# A minibinder against a Pseudomonadota antitoxin

A methionine stands out at this site, a flexible, greasy side chain on a helix otherwise rich in charged residues. It belongs to the target, the antitoxin component of a toxin-antitoxin system from Pseudomonadota, possibly a single domain of that protein. All structures and binding outcomes here come from computer prediction rather than measurement.

Target sequence: MPQPPTPHERLRFLADLAQKEARHLALTDARLFAQPFTEARARSLAQDIDLAERADAFVARFGRLQDTLGDKLIPRHLEALGEKTGAAIDNLDKAERLGWVPSTEDWMAMRKLRNQMIHEYIDDPNILANALQSGHEYVATLVQVTNNILKDLEARGWRG

Starting binder sequence: KLSKEDKKIIRKIIRKLRRMRRKYKNSGGDSDSDDDDSDFLKKIFDDDFYDRLMEKLFDLLFDA

Computed backbone of the complex, before any changes:
Amino acid sequence: MPQPPTPHERLRFLADLAQKEARHLALTDARLFAQPFTEARARSLAQDIDLAERADAFVARFGRLQDTLGDKLIPRHLEALGEKTGAAIDNLDKAERLGWVPSTEDWMAMRKLRNQMIHEYIDDPNILANALQSGHEYVATLVQVTNNILKDLEARGWRG
Amino acid sequence: KLSKEDKKIIRKIIRKLRRMRRKYKNSGGDSDSDDDDSDFLKKIFDDDFYDRLMEKLFDLLFDA
């Protein structure tokens, strides 16, 4: 039977994963939003396969980073500090008090935007364009959350 | 769609629920009473219900 990773080995793996995902999101973000994502661009998605693939990558990478942070890295970091984890909102509340997440409200707004970007991609180009542009404005927040957690891990010697 | 004033009230409710939740969890969630208020708090602060309730309250803030 393989031995499970230690808590600090798991944290290092998740930290490296989150850093990689943040870099990929930032690269996709810069390429997709070199120009504003207008309603006209959203309407063109049915015919412009390359743009559609870039938009899909953005949505997937946005959601993936948020899920890695919220469902994996934050709870494992809290546990390593001796904090009890609980409901997802409880973990975000603790992360906010620790200075990792600037605002639980902004976190929940990002989750709503992710769901809109997936759902509205099919239905309404104007709503999709607005959701993508708003999502773009939150990329810096996701990157900052990632960096806050990585700095705390490094300060404690838990990243290596 | 809620007005700006309604959204301020929802934010107050969210803040109050988060404080009450933290106090409830810090006390171990235990109640020395079988009264209706204790049963109500146990139901509201069930982990799954609380997550769903909070998610819906936040959704009210974000609907355009």

The methionine is the target's Met108. The 64-residue binder covers it and nearby Ile89 with helix 3 and a C-terminal loop, while arginines on helix 1 face the target's acidic Asp90, Asp93, Glu96 and Glu105. Each round mutates the template, meaning the best design so far, and is compared with it.

## The surface around Asp93 and Ile89

Round 1 changes the binder's Arg18 to Thr. In helix 1, the arginine forms salt bridges with the target's Asp93 and Glu96 and lies against Thr104, to which it also hydrogen bonds. The mutation is predicted to diminish binding sharply, and the template stays. No reliable pose emerges for the variant. Threonine is short and uncharged, so it probably can neither reach the acidic patch nor offset its charge.

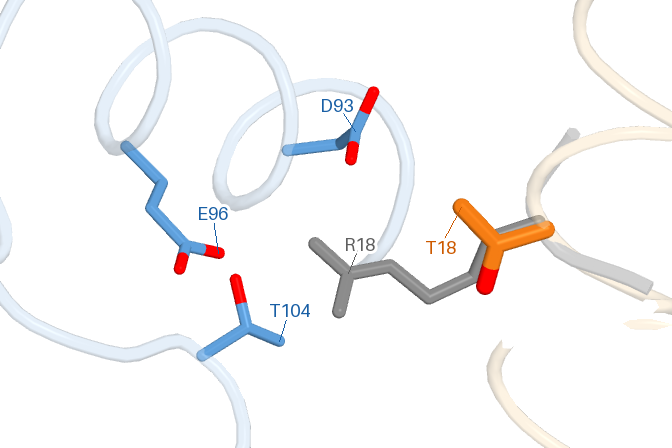
Arg18 to Thr, laid onto the earlier design's pose near Asp93, Glu96 and Thr104, with the old side chain gray, the new one orange and target residues blue. Throughout, dashed lines are the polar contacts of just the one model drawn; a bond that most other predictions lack is treated as absent in the text.

In round 2, the binder's Met54 goes to Ser. This helix 3 residue only grazes the target's Ile89. Binding is predicted to diminish, and the serine is dropped. The variant cannot be placed on the target with confidence. So light a contact explains little, though methionine may help support the binder's helices in a way that small, polar serine cannot.

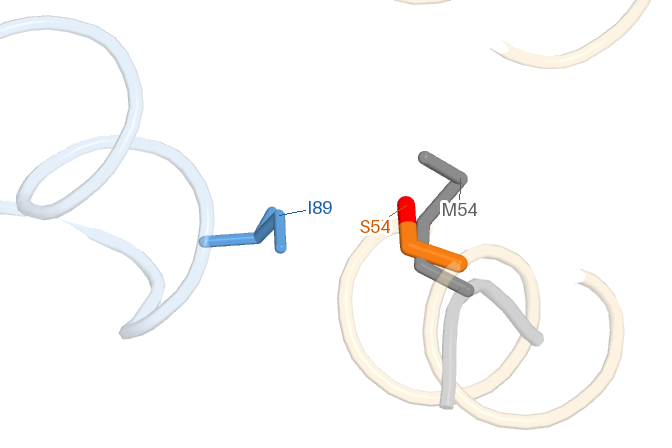
Met54 to Ser, beside the target's Ile89.

## The C-terminal loop and the rim of the site

Round 3 takes Phe62 to Tyr in the binder's C-terminal loop, where the ring rests on the target's Glu105, Met108, Ala109 and Lys112. This is predicted to boost binding, and the variant becomes the template.

Tyr62 keeps Ala109 and Lys112 but trades Glu105 and Met108 for Gln116, which it touches and hydrogen bonds to. The binder's Phe58 gains contact with the target's Ile89 and Thr104, Arg18 shifts its packing from Thr104 to Asp93, and Asp63 loses a salt bridge to Lys112. A ring with a polar tip plausibly suits this partly polar edge, although the gain could also come from the resettling around it.

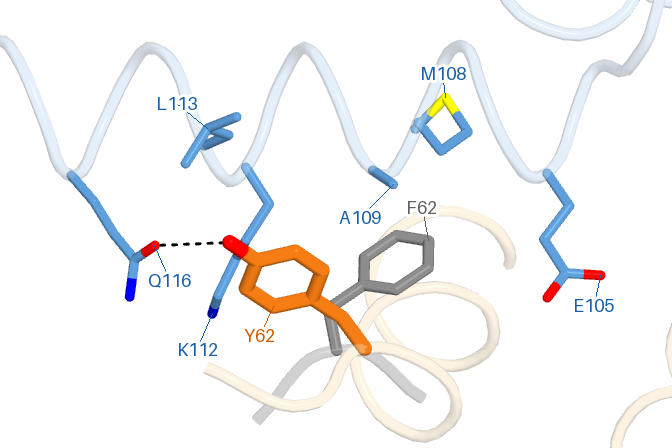
Phe62 to Tyr, with the target's Glu105, Met108, Ala109, Lys112, Leu113 and Gln116.

Round 4 mutates the binder's Asp47 to Asn. The aspartate, in helix 3, touches the target's Ala87 and sits near the like charge of Asp90. The change is predicted to diminish binding greatly and is discarded. No trustworthy complex is obtained. Removing a repulsion would seem helpful, so the contacts do not account for this. The carboxylate may instead serve the binder's fold, perhaps by stabilizing the early part of helix 3.

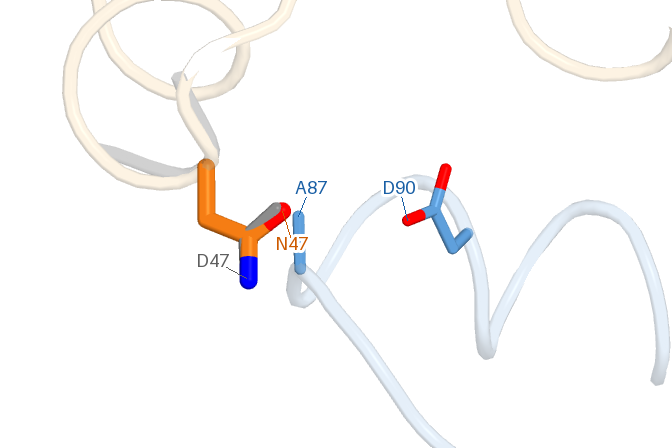
Asp47 to Asn, near the target's Ala87 and Asp90.

For round 5, the mutation is Lys12 to Ile, at a helix 1 position of the binder with no lasting target contact. Predicted binding is essentially unchanged, so the template stands. Isoleucine does not engage the target either, and the binder's Arg18 stops packing against Asp93. A hydrophobic side chain presumably earns nothing with no surface to cover.

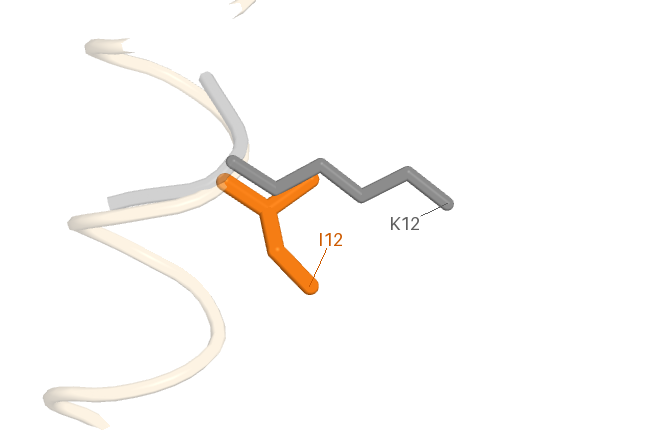
Lys12 to Ile, with no target residue close enough to draw.

Round 6 combines Asp39 to Glu with Tyr62 to Leu. The binder's Asp39, in helix 2, has no regular partner on the target, while Tyr62 meets Ala109, Lys112 and Gln116. Together they are predicted to diminish binding, and neither is kept.

Glu39 stays clear of the target. Leu62 lies against Met108 and Ala109, without the Gln116 hydrogen bond. Packing is also lost between the binder's Arg18, Glu55 and Asp59 and the target's Asp93, Met108 and Lys112, respectively. Leucine is the likelier cause because it is at the interface, but the paired mutations cannot be separated.

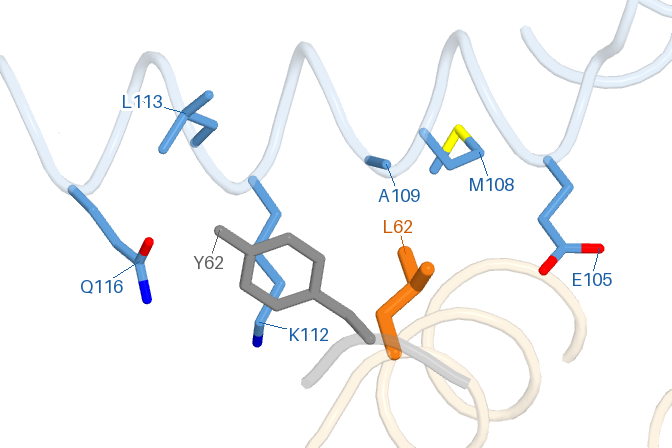
Tyr62 to Leu, with the target's Glu105, Met108, Ala109, Lys112, Leu113 and Gln116.

Round 7 tries Asp47 to Phe, replacing the binder aspartate that lies beside the target's Ala87 and Asp90. The mutation is predicted to diminish binding severely, leaving the template as it is. Again there is no dependable pose. Since both a close polar mimic and a large ring fare badly, the aspartate itself seems to matter, for reasons its target contacts do not reveal.

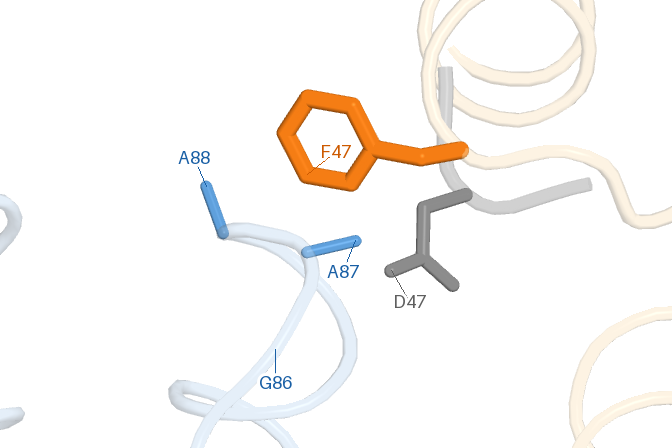
Asp47 to Phe, beside the target's Gly86, Ala87 and Ala88.

In round 8, the binder's Ser27 becomes Thr. The serine is in helix 1 and makes no consistent contact with the target. The predicted effect on binding is negligible, and serine is retained. Threonine also finds no partner, and an extra methyl group away from the interface probably has little to act on.

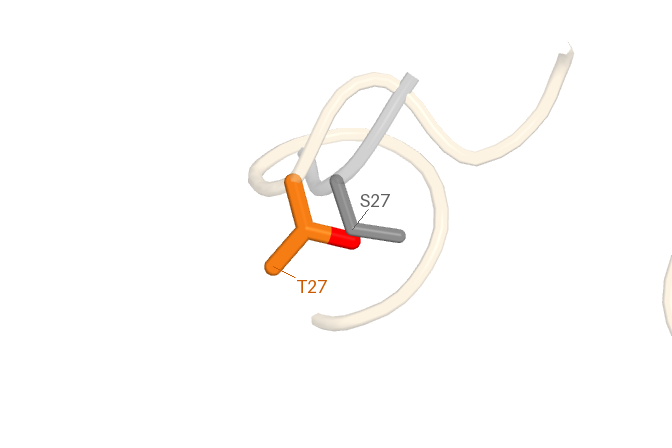
Ser27 to Thr, with no target residue within drawing range.

## The acidic patch and the Met108 helix

Round 9 changes the binder's Arg18 to Lys. In this template the arginine lies against the target's Asp93, pairs with Asp93 and Glu96, and hydrogen bonds to Thr104. Lysine is predicted to boost binding and is carried forward.

Lys18 keeps only the packing and salt bridge with Asp93. Salt bridges from the binder's Arg22 to Asp93 and from Asp59 to Lys112 also disappear, so added contacts cannot explain the gain. Taken with the threonine result, this suggests that the position needs reach and positive charge, and that lysine's slimmer tip fits more easily than a broad guanidinium group.

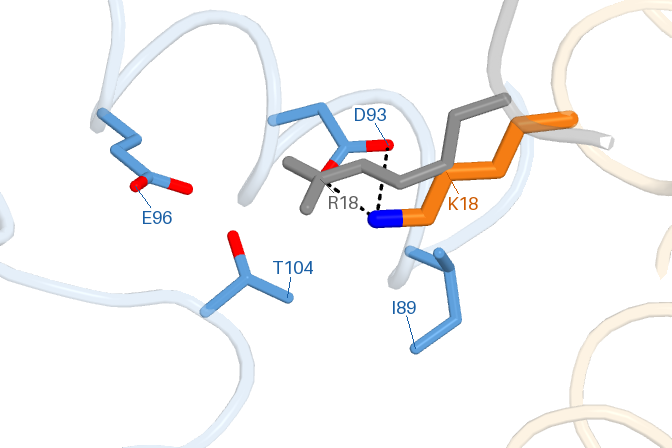
Arg18 to Lys, among the target's Ile89, Asp93, Glu96 and Thr104.

Round 10 turns the binder's Glu55 to Gln. The glutamate, on helix 3, leans on the target's Met108. Here binding is predicted to diminish, so the glutamate stays. Gln55 preserves the Met108 contact, which points to charge as the likely difference. The target's Arg111 and Lys112 are close, and Glu55 pairs with Arg111 in the starting design, although that bridge is not evident in this template.

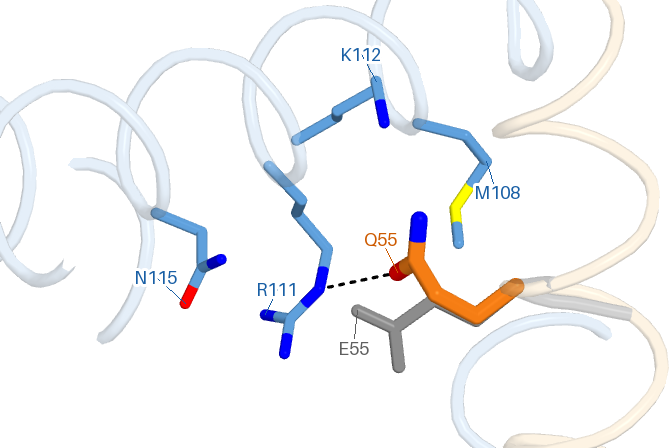
Glu55 to Gln, with the target's Met108, Arg111, Lys112 and Asn115.

Round 11 makes two mutations in the binder's helix 3, Tyr50 to Trp and Phe58 to Ile. Tyr50 rests on the target's Ile89, and Phe58 spans Ile89, Thr104, Glu105 and Met108. The pair is predicted to diminish binding heavily, and both are set aside. No convincing pose is found. Tryptophan may crowd its position, and isoleucine may cover too little of the surface around Met108, but this round cannot divide the blame.

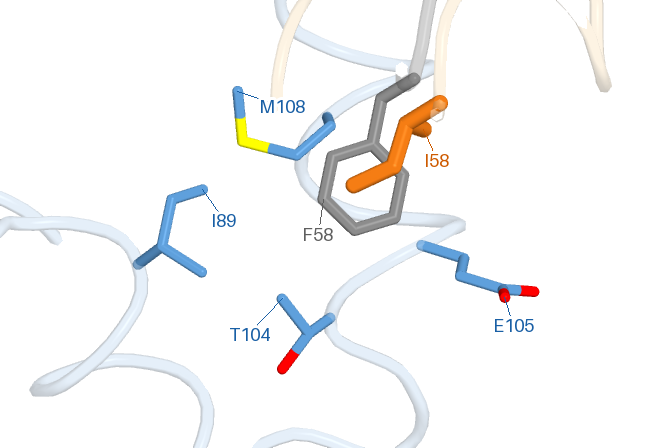
Phe58 to Ile, over the target's Ile89, Thr104, Glu105 and Met108.

Round 12 mutates Phe58 to Asp alone, replacing the binder ring that covers the target's Ile89, Thr104, Glu105 and Met108. Binding is predicted to diminish steeply, and the template is unaltered. The variant has no well-defined placement. Aspartate would put a charge against nonpolar side chains and close to the acidic Glu105, probably adding repulsion to the loss of packing.

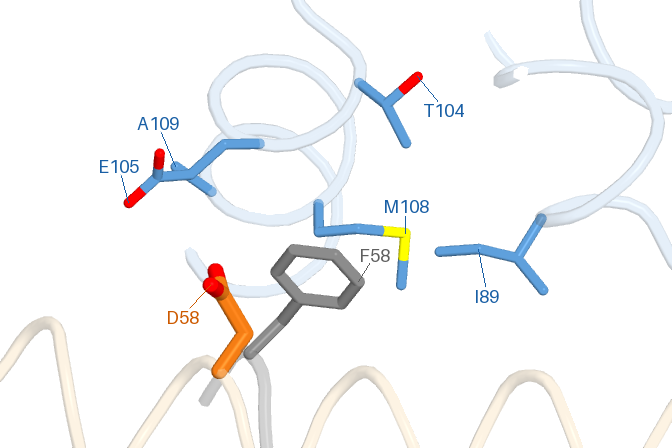
Phe58 to Asp, facing the target's Ile89, Thr104, Glu105, Met108 and Ala109.

In round 13, the binder's C-terminal Ala64 goes to Glu. The alanine just brushes the target's Gln116. This mutation is predicted to diminish binding and is not adopted. Glu64 has no steady partner, while far away the binder's Lys25 gains a salt bridge to the target's Asp90. These contacts offer no clear reason for the decline.

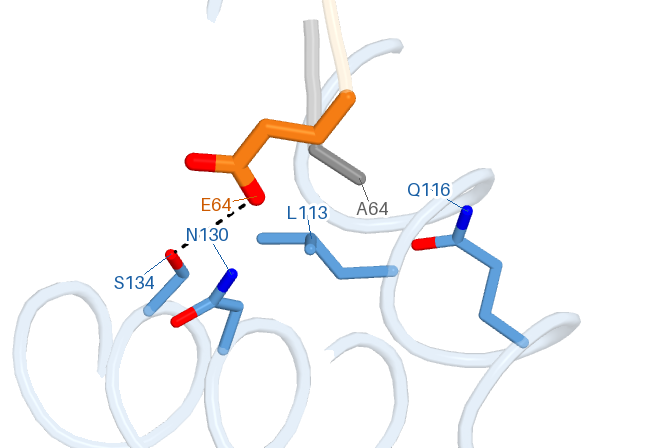
Ala64 to Glu, near the target's Leu113, Gln116, Asn130 and Ser134.

## The Ala87 loop and the neighbouring helices

Round 14 pairs Arg21 to Tyr with Phe58 to Tyr. The binder's Arg21, in helix 1, forms a salt bridge with the target's Asp90, and Phe58 lies across Ile89, Thor104's patch, Glu105 and Met108. The combination is predicted to boost binding, and both tyrosines enter the template.

Tyr21 rests against Ala87 and Asp90 and hydrogen bonds to the Ala87 backbone. Tyr58 keeps Glu105 and Met108 but leaves Ile89 and Thr104. The binder's Tyr50 moves from Ile89 to Ala87, and Asp47 gains contact with Gly86 while no longer sitting near Asp90. The binder appears to settle more closely around the target's loop while keeping a ring on Met108. Neither mutation can take the credit alone.

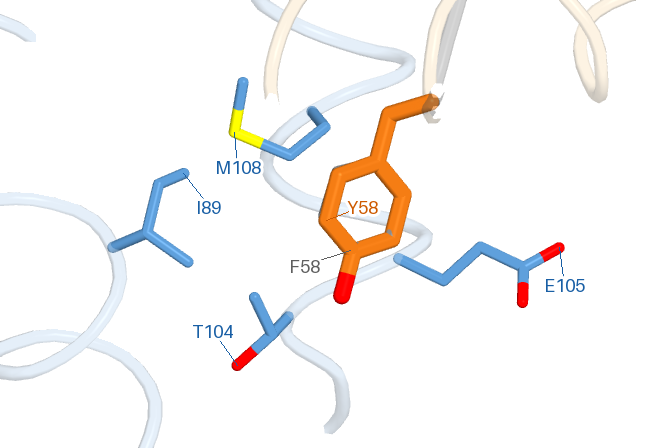
Phe58 to Tyr, with the target's Ile89, Thr104, Glu105 and Met108.

Round 15 changes the binder's Lys18 to Arg. The lysine lies against the target's Asp93 and forms a salt bridge with it. Restoring arginine is predicted to diminish binding sharply, so lysine remains.

Arg18 keeps the salt bridge but loses the packing, and does not recover its earlier links to Glu96 and Thr104. The binder's Tyr50 and Tyr58 regain contact with Ile89, while Leu61 loses the target's Glu105. As in round 9, lysine comes out ahead, perhaps because arginine's bulkier head nudges the binder into a poorer fit.

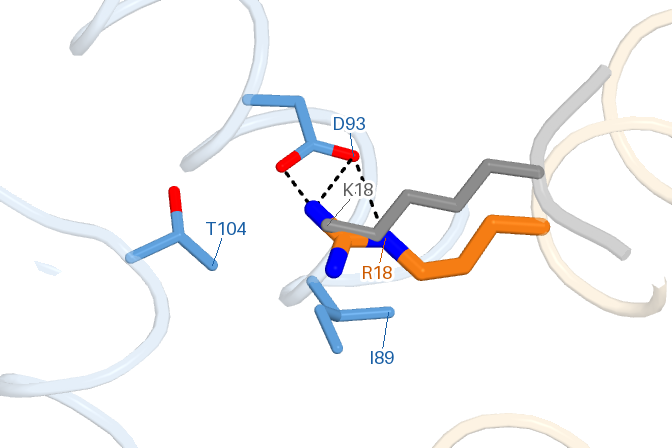
Lys18 to Arg, beside the target's Ile89, Asp93 and Thr104.

Round 16 takes the binder's Tyr62 to Pro. The tyrosine now touches the target's Ala109, Lys112 and Leu113, with no hydrogen bond to Gln116. Binding is predicted to stay about level, and the template keeps its tyrosine. Pro62 contacts only Ala109, but the backbone of the binder's Asp59 gains a hydrogen bond to Lys112. That bond and a stiffer loop may offset the lost packing, so a large ring is evidently not essential here in this template.

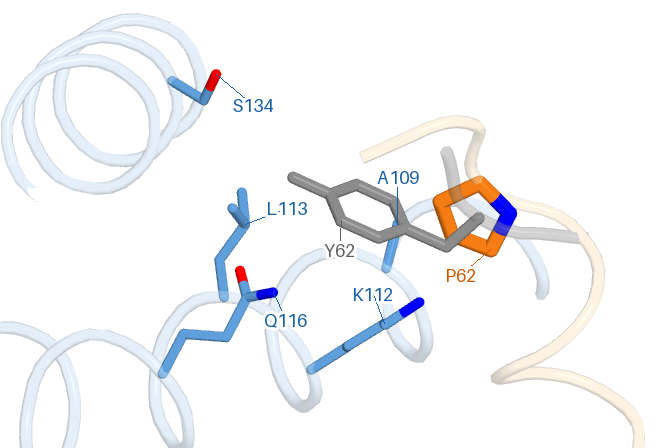
Tyr62 to Pro, with the target's Ala109, Lys112, Leu113, Gln116 and Ser134.

Round 17 tests Tyr50 to Trp by itself, where the binder's tyrosine rests on the target's Ala87. The larger ring is predicted to diminish binding and is not retained.

Trp50 touches Ile89 and hydrogen bonds to Asp90, and the binder's Tyr58 also reaches Ile89. However, Tyr21 loses its packing and hydrogen bond with Ala87, and Asp47 loses Gly86. The indole seems to gain its own contacts at the expense of its neighbours' hold on the loop. It may have contributed to the decline in round 11 too, though that template differs.

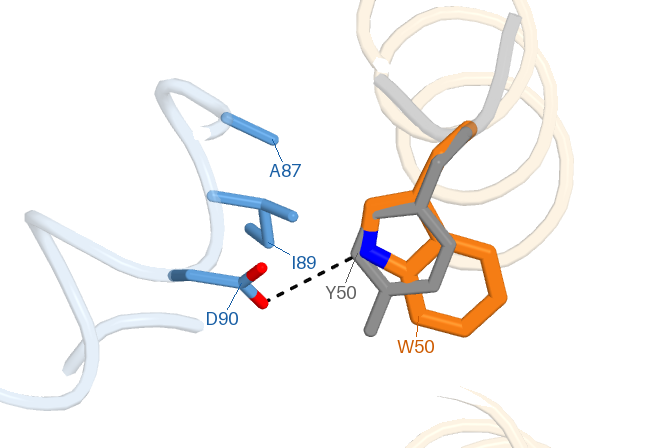
Tyr50 to Trp, near the target's Ala87, Ile89 and Asp90.

## The whole interface

The best design is the round 14 template, carrying Arg18 to Lys, Arg21 to Tyr, Phe58 to Tyr and Phe62 to Tyr. It is predicted to bind far better than the starting design, with a confidently modelled interface.

Final binder sequence: KLSKEDKKIIRKIIRKLKRMYRKYKNSGGDSDSDDDDSDFLKKIFDDDFYDRLMEKLYDLLYDA

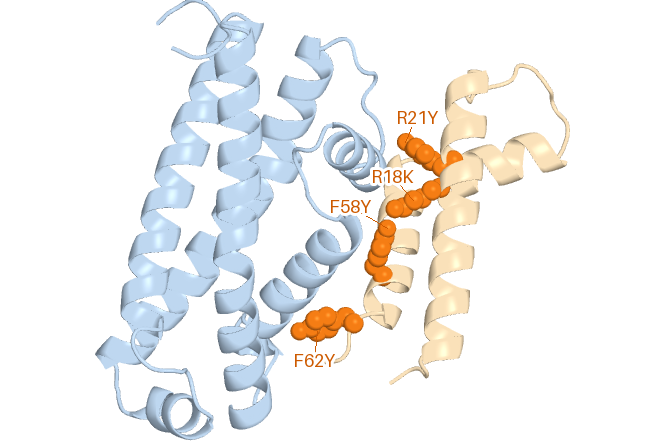
The final complex, with the target pale blue, the binder pale orange and the side chains that differ from the start as orange spheres.

On helix 1, the predictions favor positive charge facing the target's acids: Lys18 and Arg22 pair with Asp93, and Arg11 with Glu105. Position 18 is selective, preferring lysine to arginine and faring badly with threonine.

Around the target's Ala87 loop, the favored arrangement uses the binder's Tyr21, Asp47 and Tyr50, with Asp51 hydrogen bonding to the backbone of Ala88 and Ile89. Over Met108, the predictions favor an aromatic ring at binder position 58 and an acid at 55, within reach of Arg111. The tyrosines at 21 and 58 are supported only as a pair. At 62, tyrosine is favored over phenylalanine, though proline does about as well in the final template.

The predictions argue against Asn or Phe at binder position 47, Trp at 50, Ser at 54, Gln at 55, Asp at 58 and Glu at 64, while the mutations tried away from the interface at 12 and 27 bring no gain.